A minibinder for a clostridial SPOR domain

A lone tryptophan, the only one in the target sequence, lies on a strand at the site explored here. The target is a SPOR domain-containing protein from Clostridia, and the site also includes a glycine-containing loop, an arginine and several glutamates. None of these binders has been made or tested, and all structures and outcomes are computed.

Target sequence: MADNPSWKVIHMARSEKLAQSIMSALESEGFLVRLKQVYRTVSSEENYYEIMVPSAEATEAQQLLIEKNLLL

Starting binder, 78 residues: MSAKKLLKAFSEITKLIREVFRAKRRGGKVDDEDYIEMFIIWRNIKRNALDNPDDDDYDLKEIEETFNRIIKRLRKLN

In silico complex, binder last:
Amino acid sequence: MADNPSWKVIHMARSEKLAQSIMSALESEGFLVRLKQVYRTVSSEENYYEIMVPSAEATEAQQLLIEKNLLL
Amino acid sequence: MSAKKLLKAFSEITKLIREVFRAKRRGGKVDDEDYIEMFIIWRNIKRNALDNPDDDDYDLKEIEETFNRIIKRLRKLN
Repeated sequence: MADNPSWKVIHMARSEKLAQSIMSALESEGFLVRLKQVYRTVSSEENYYEIMVPSAEATEAQQLLIEKNLLL
Repeated sequence: MSAKKLLKAFSEITKLIREVFRAKRRGGKVDDEDYIEMFIIWRNIKRNALDNPDDDDYDLKEIEETFNRIIKRLRKLN
């Protein structure tokens, strides 16, 4: 049986500023948030940030981002 | 299993934190027992992370930072 991940990626942001804005919005509602920078290439233009919340809260976190229009 | 216990602990603390945020927004108060319960669950999270130091799910520094930011937000709402 595969282990269930404790954290679920709910969005991938292209910039640190956007990732920090999303993290701040989620933490203001009481979500624990992790950011993971992913290095896709040696060029920083293709690197991005995975925004993660606990798996049990992922649906509500995604709904918050939609309601706040933060998934641009 | 320890991964299952950690997933349950994250669910418990996330649920408690969000319930406390909702109560505070409606004019409720966060009492000492709420904080004690959050710290007890947090201790379980830390223990499970120490038992699984190489698991990416257990980046204790990052998890503690987001938990501490949330606690600071709660205290400012009082």

The binder meets the target mainly through two helices. Its first helix runs past the target's Trp7, Glu57 and the Gly30 loop, while its third lies along the target's Glu27, Leu32 and Arg34. Each variant is built on, and compared with, the best design so far. All changes are in the binder.

The first variant is Ile17→Met + Phe21→Asp, in the first helix. Ile17 rests on the target's Gly30, and Phe21 covers Glu29 and Gly30. Predicted binding is weaker, and the model cannot place the binder reliably. An aspartate beside Glu29 may be repelled, although the methionine could also contribute.

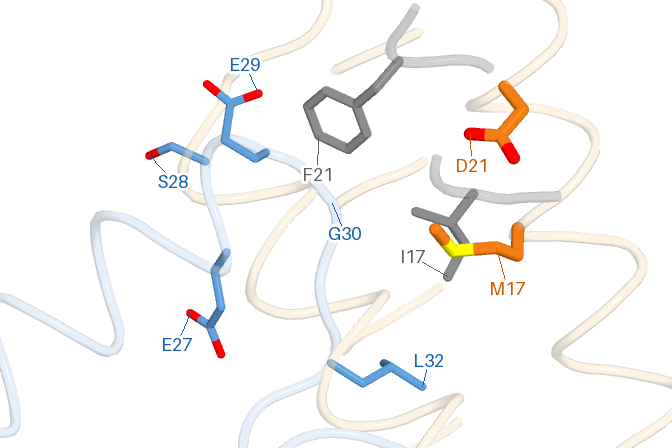
Ile17→Met + Phe21→Asp near the target's Glu29 and Gly30, with old side chains gray, new ones orange and target residues blue. Throughout, dashed lines are the polar contacts of just the one model drawn; the discussion ignores those that don't recur across predictions.

Next comes Glu62→Leu + Thr66→Val, in the third helix. Glu62 forms a salt bridge with the target's Arg34 and a hydrogen bond to the Leu35 backbone. Thr66 hydrogen-bonds to Glu27 and the Val33 backbone while touching Leu32 and Val33. This is a poorer predicted binder, with no dependable pose. Neither new side chain can form hydrogen bonds, which probably leaves polar target groups without partners.

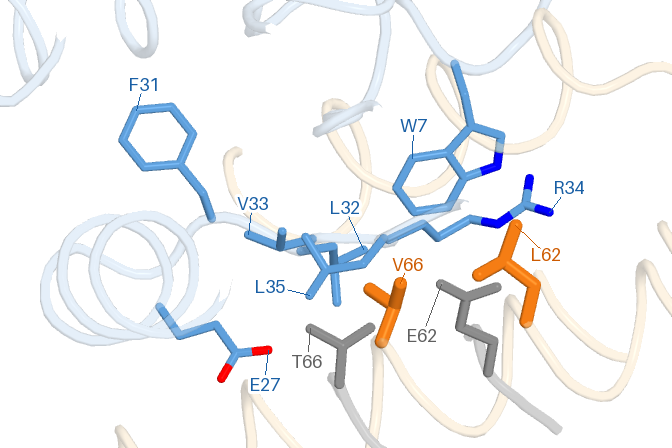
Glu62→Leu + Thr66→Val beside the target's Glu27, Val33, Arg34 and Leu35.

Arg18→Pro + Asp59→Glu alters both helices. Arg18 hydrogen-bonds to the backbone of the target's Glu29, lies against Gly30 and Phe31, and pairs with Glu57 and Glu60; Asp59 only grazes Arg34. The result is a predicted loss, and the binder's position is uncertain. Proline is the likelier cause, since it removes the arginine's polar contacts and tends to disrupt helices.

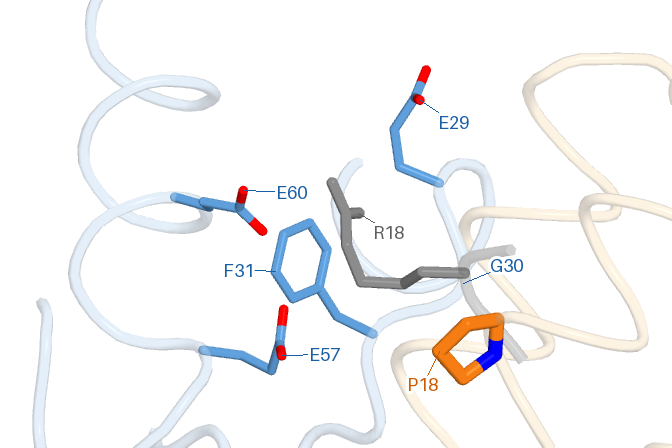
Arg18→Pro among the target's Glu29, Gly30, Phe31, Glu57 and Glu60.

In Phe21→His + Arg22→Tyr, the ring over the target's Glu29 and Gly30 changes along with a neighbor that has no lasting target contact. The variant is predicted to bind more weakly, again without a clear pose. Histidine may be too polar for this spot, but its effect cannot be separated from the tyrosine's.

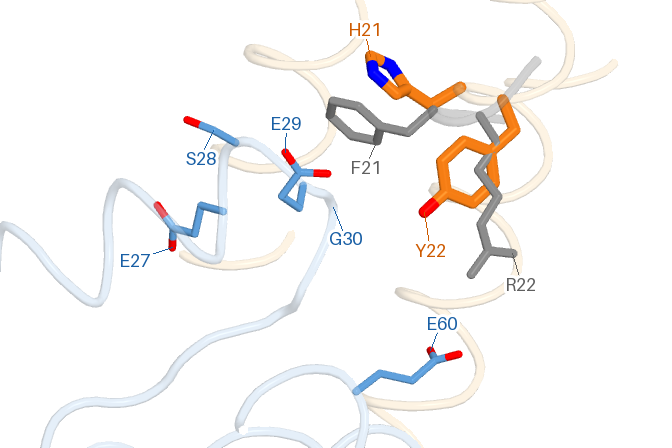
Phe21→His + Arg22→Tyr near the target's Ser28, Glu29 and Gly30.

Thr66→Ser + Arg73→Lys returns to the third helix. Thr66 bonds to the target's Glu27 and Val33, and Arg73 hydrogen-bonds to Ser24 and Ser28 while leaning on Glu27 and Ser28. Predicted binding is stronger, and both changes are carried forward. Ser66 keeps both hydrogen bonds but gives up the packing, Lys73 reproduces the arginine's contacts, and the binder's Phe67 leaves Leu32. These contacts do not explain the gain, though the contrast with valine suggests that the hydroxyl at position 66 matters more than the methyl.

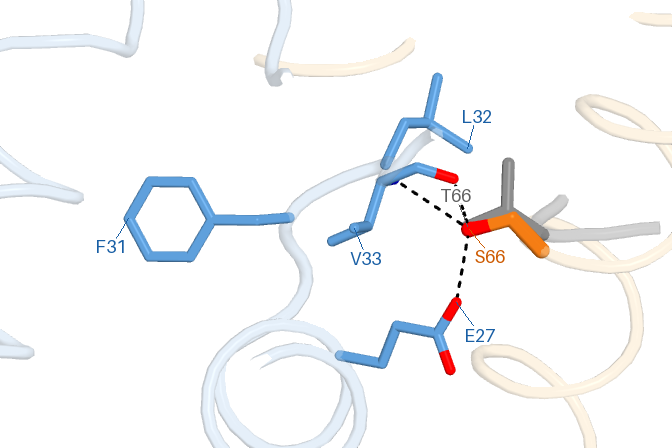
Thr66→Ser beside the target's Glu27, Leu32 and Val33.

Leu7→Met + Phe21→Ile changes two well-separated points on the first helix. Leu7 touches the target's Ser6, and Phe21 now spans Ser28, Glu29 and Gly30. This is a better predicted binder and becomes the best design so far. Met7 reaches Trp7 and Pro54 as well as Ser6, while Ile21 touches only Glu29. The binder's Thr14 picks up Leu32 and a hydrogen bond to Glu57, and Lys73 loses its bond to Ser28. Methionine's flexible reach may help, but either change could be responsible.

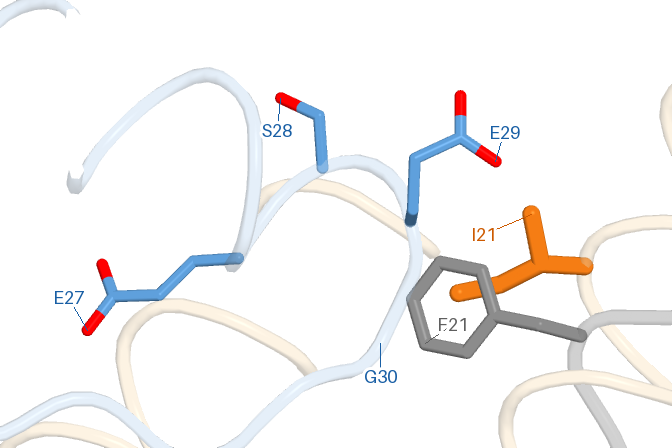
Phe21→Ile near the target's Ser28, Glu29 and Gly30.

Asp55→Ile replaces a loop residue that makes no sustained contact with the target. It brings a predicted gain and is kept. Ile55 also stays clear of the target, but the binder's Asp59 now packs against Arg34 and forms a salt bridge with it. The effect is presumably indirect: removing one charge from an aspartate-rich loop may let the start of the third helix settle differently.

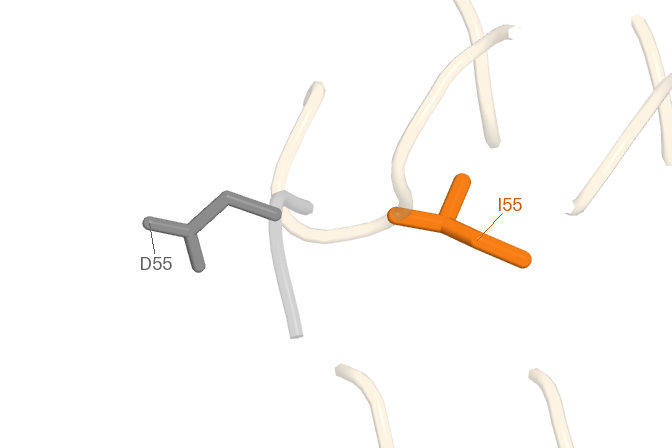
Asp55→Ile, with no target residue near enough to be drawn.

The next variant is Ser11→Thr + Thr14→Glu. Ser11 touches and hydrogen-bonds to the target's Glu57, while Thr14 brushes Gly30, Leu32 and Glu57. Predicted binding is much weaker, and no reliable complex emerges. A longer, negative side chain at position 14 could crowd the loop and repel Glu57.

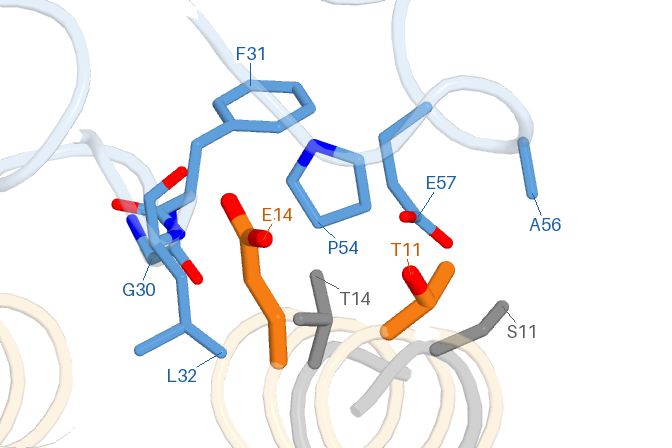
Ser11→Thr + Thr14→Glu near the target's Gly30, Leu32 and Glu57.

Ser11→Thr is then tried alone, at the same contact with the target's Glu57. Predicted binding is about the same, and serine stays. Thr11 lies against Ala56 and Glu57 without the hydrogen bond. The added methyl seems tolerated, which points to Glu14 as the cause of the preceding loss.

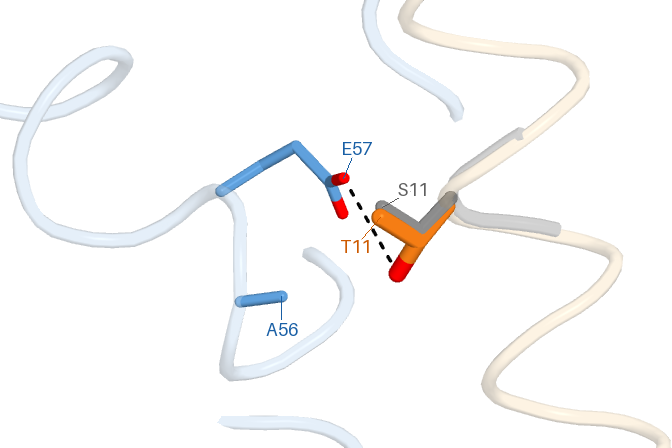
Ser11→Thr beside the target's Ala56 and Glu57.

Ile13→Ala shortens a first-helix side chain that has no regular contact with the target. The variant is a poorer predicted binder. Ala13 makes no contact either, and the binder's Asp59 stops packing on Arg34. Isoleucine may support the binder's own fold and so help position the residues that do touch.

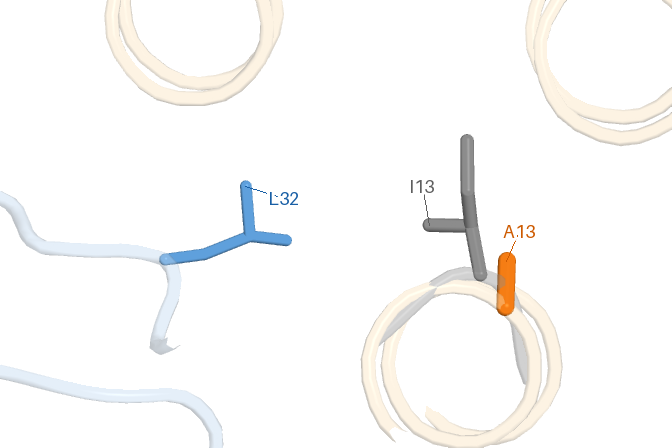
Ile13→Ala near the target's Leu32.

In Thr14→Glu + Asp59→Glu, the old threonine skims the target's Gly30, Leu32 and Glu57, and the old aspartate pairs with Arg34. A large predicted loss follows, with the binder's placement unresolved. Glu14 is common to this variant and the earlier large loss, making it the main suspect.

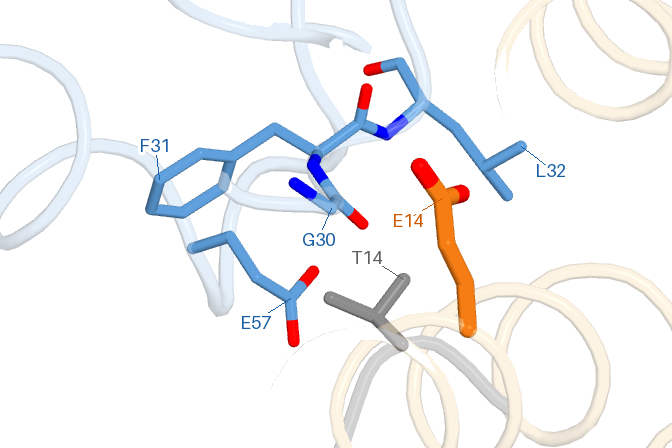
Thr14→Glu near the target's Gly30, Leu32 and Glu57.

Lys4→Glu + Ile21→Lys reverses a charge away from the contacts and replaces the isoleucine resting on the target's Glu29. This variant is predicted to bind far more weakly. Glu4 makes no lasting contact, while Lys21 touches Ser28 and Glu29 and hydrogen-bonds to the Ser28 backbone. Those contacts do not account for the loss. Position 21 may prefer a nonpolar side chain, or Glu4 may be unfavorable toward an acidic site.

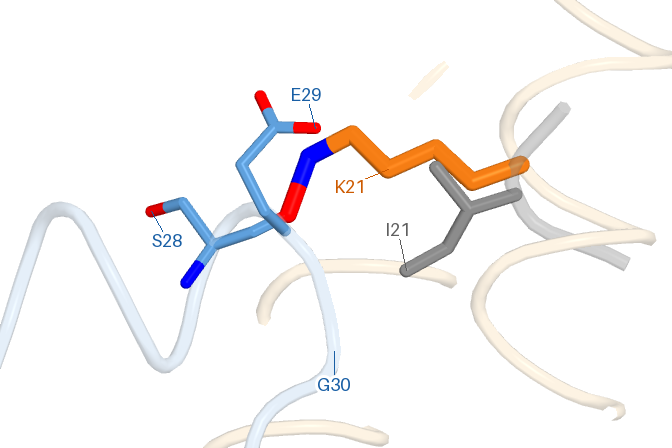
Ile21→Lys beside the target's Ser28, Glu29 and Gly30.

Thr14→Ser + Arg25→Lys changes the light contact with the target's Gly30, Leu32 and Glu57, and the salt bridge to Glu29. Predicted binding hardly moves, so neither change is kept. Ser14 hydrogen-bonds to the Gly30 backbone and touches Leu32, Lys25 keeps the salt bridge, and the binder's Lys15 reaches Glu57. Preserving a small hydroxyl side chain and a positive charge appears sufficient here.

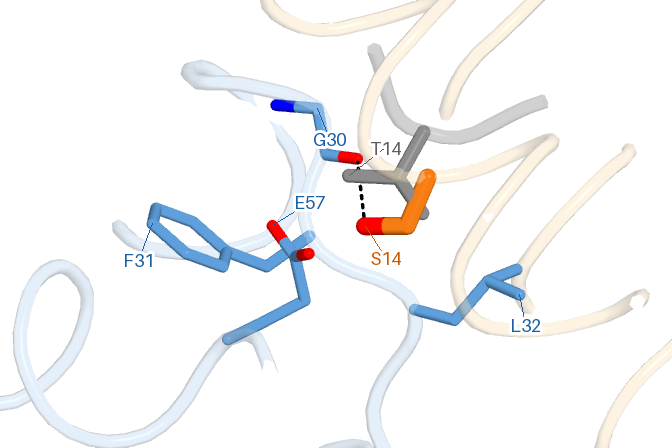
Thr14→Ser near the target's Gly30, Leu32 and Glu57.

With Phe10→Ile + Arg25→His, the residues replaced are a ring lying on the target's Leu32 and the arginine paired with Glu29. There is no clear predicted change, and the best design so far stands. Ile10 only grazes Leu32 and Pro54, and His25 scarcely reaches Glu29. Since both contacts fade at little cost, neither the ring nor this salt bridge seems essential.

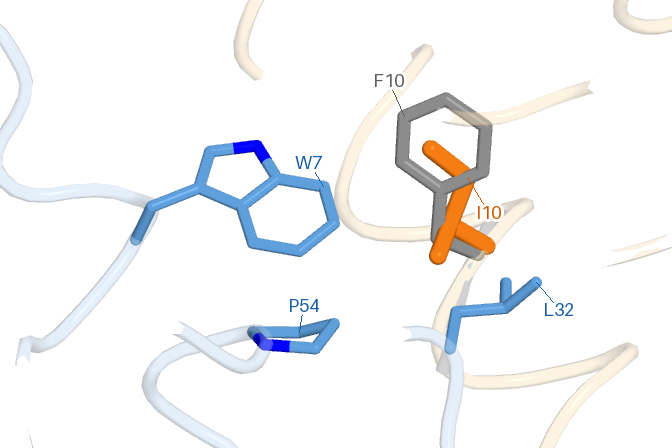
Phe10→Ile near the target's Trp7, Leu32 and Pro54.

Asp59→Glu + Leu77→Ile lengthens the acid paired with the target's Arg34 and swaps a residue near the binder's end that has no persistent target contact. The variant is predicted to bind more tightly, and both changes are adopted. Glu59 keeps the packing and salt bridge, and Ile77 remains off the interface. The binder's Phe10 gains Pro54, while Met7 loses the target's Trp7. Glutamate may reach Arg34 more comfortably and generally suits helices better than aspartate, though the credit cannot be divided. The earlier losses involving Glu59 probably came from the accompanying changes.

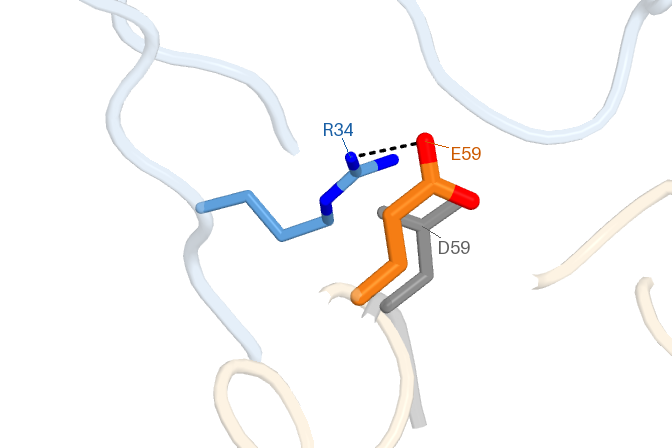
Asp59→Glu beside the target's Arg34.

Thr14→Glu is now made alone, where threonine rests against the target's Glu57. Predicted binding is far weaker, and the model finds no convincing pose. This isolates the cost of Glu14, probably a mix of charge repulsion and excess length in a space that accepts threonine or serine.

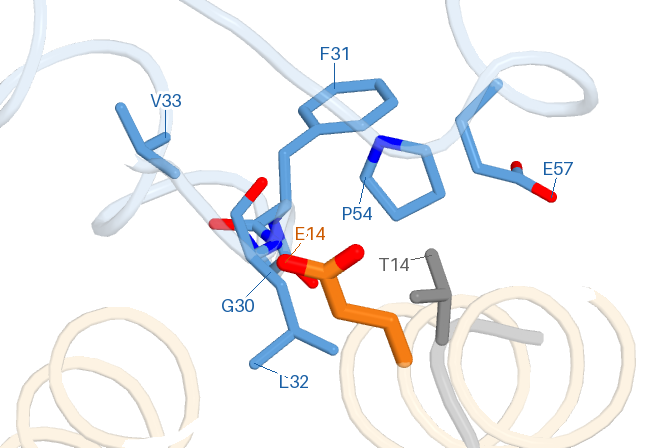
Thr14→Glu among the target's Gly30, Phe31, Leu32 and Glu57.

Arg18→Gly + Arg25→Tyr replaces two first-helix arginines. Arg18 bonds to the backbone of the target's Glu29 and covers Gly30 and Phe31; Arg25 bonds to the Ser28 backbone and pairs with Glu29. The outcome is a large predicted loss, with no trustworthy placement. Because position 25 has tolerated other residues, losing Arg18 to flexible glycine is the likelier cause, although tyrosine may add to it.

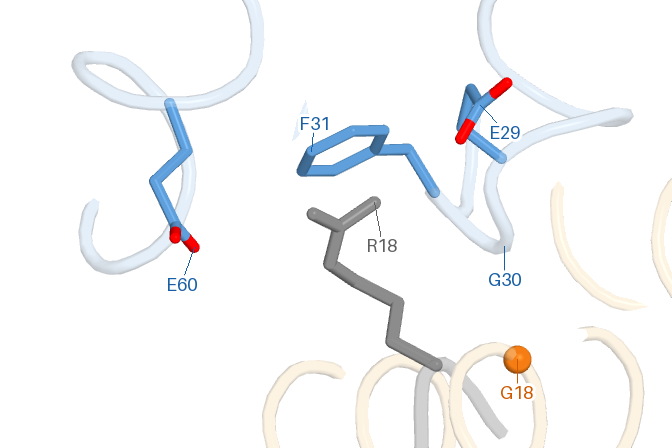
Arg18→Gly near the target's Glu29, Gly30, Phe31 and Glu60.

Ser11→Thr is tried on the updated design, where serine hydrogen-bonds to the target's Glu57. Predicted binding is essentially unchanged, and serine is retained. Thr11 makes the same bond, so either hydroxyl appears to serve.

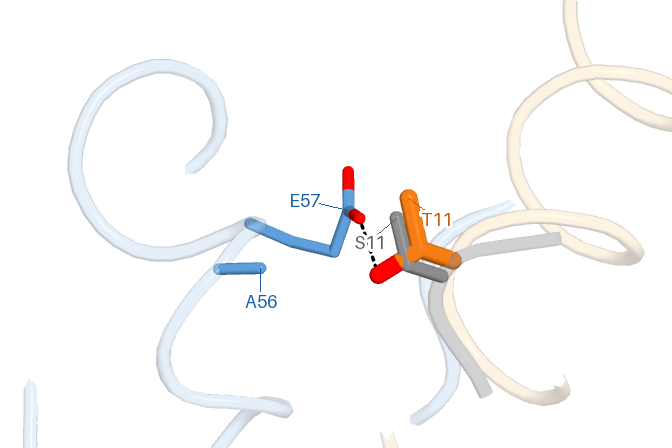
Ser11→Thr next to the target's Ala56 and Glu57.

The best design overall carries Leu7→Met + Phe21→Ile + Asp55→Ile + Asp59→Glu + Thr66→Ser + Arg73→Lys + Leu77→Ile. It is a far better predicted binder than the starting design, and its interface is modelled with confidence.

Final binder: MSAKKLMKAFSEITKLIREVIRAKRRGGKVDDEDYIEMFIIWRNIKRNALDNPDIDDYELKEIEESFNRIIKKLRKIN

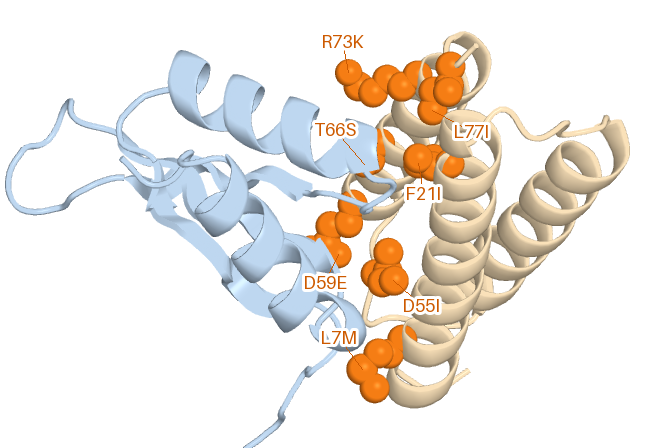
The final complex, with the target pale blue, the binder pale orange and side chains that differ from the start shown as orange spheres.

For this target, the predictions favor nonpolar contacts framed by well-matched polar ones. Binder residues Phe10, Ile17, Ile63 and Ile70 together cover the target's Trp7, Gly30, Leu32 and Pro54. The first helix does best with Arg18 against the Glu29 to Phe31 stretch, small hydroxyl side chains at positions 11 and 14 near Glu57, and a nonpolar residue at 21, while position 25 is more forgiving. The third helix does best with glutamates at 59 and 62 facing Arg34, a hydroxyl at 66 for Glu27 and the Val33 backbone, and positive residues at 69 and 73 near Glu27. Away from the contacts, isoleucine is favored at 13 and 55.

The clearest things to avoid are glutamate at 14 and alanine at 13. On the evidence of paired changes, the predictions also disfavor proline or glycine at 18, polar or charged residues at 21, and making positions 62 and 66 nonpolar together.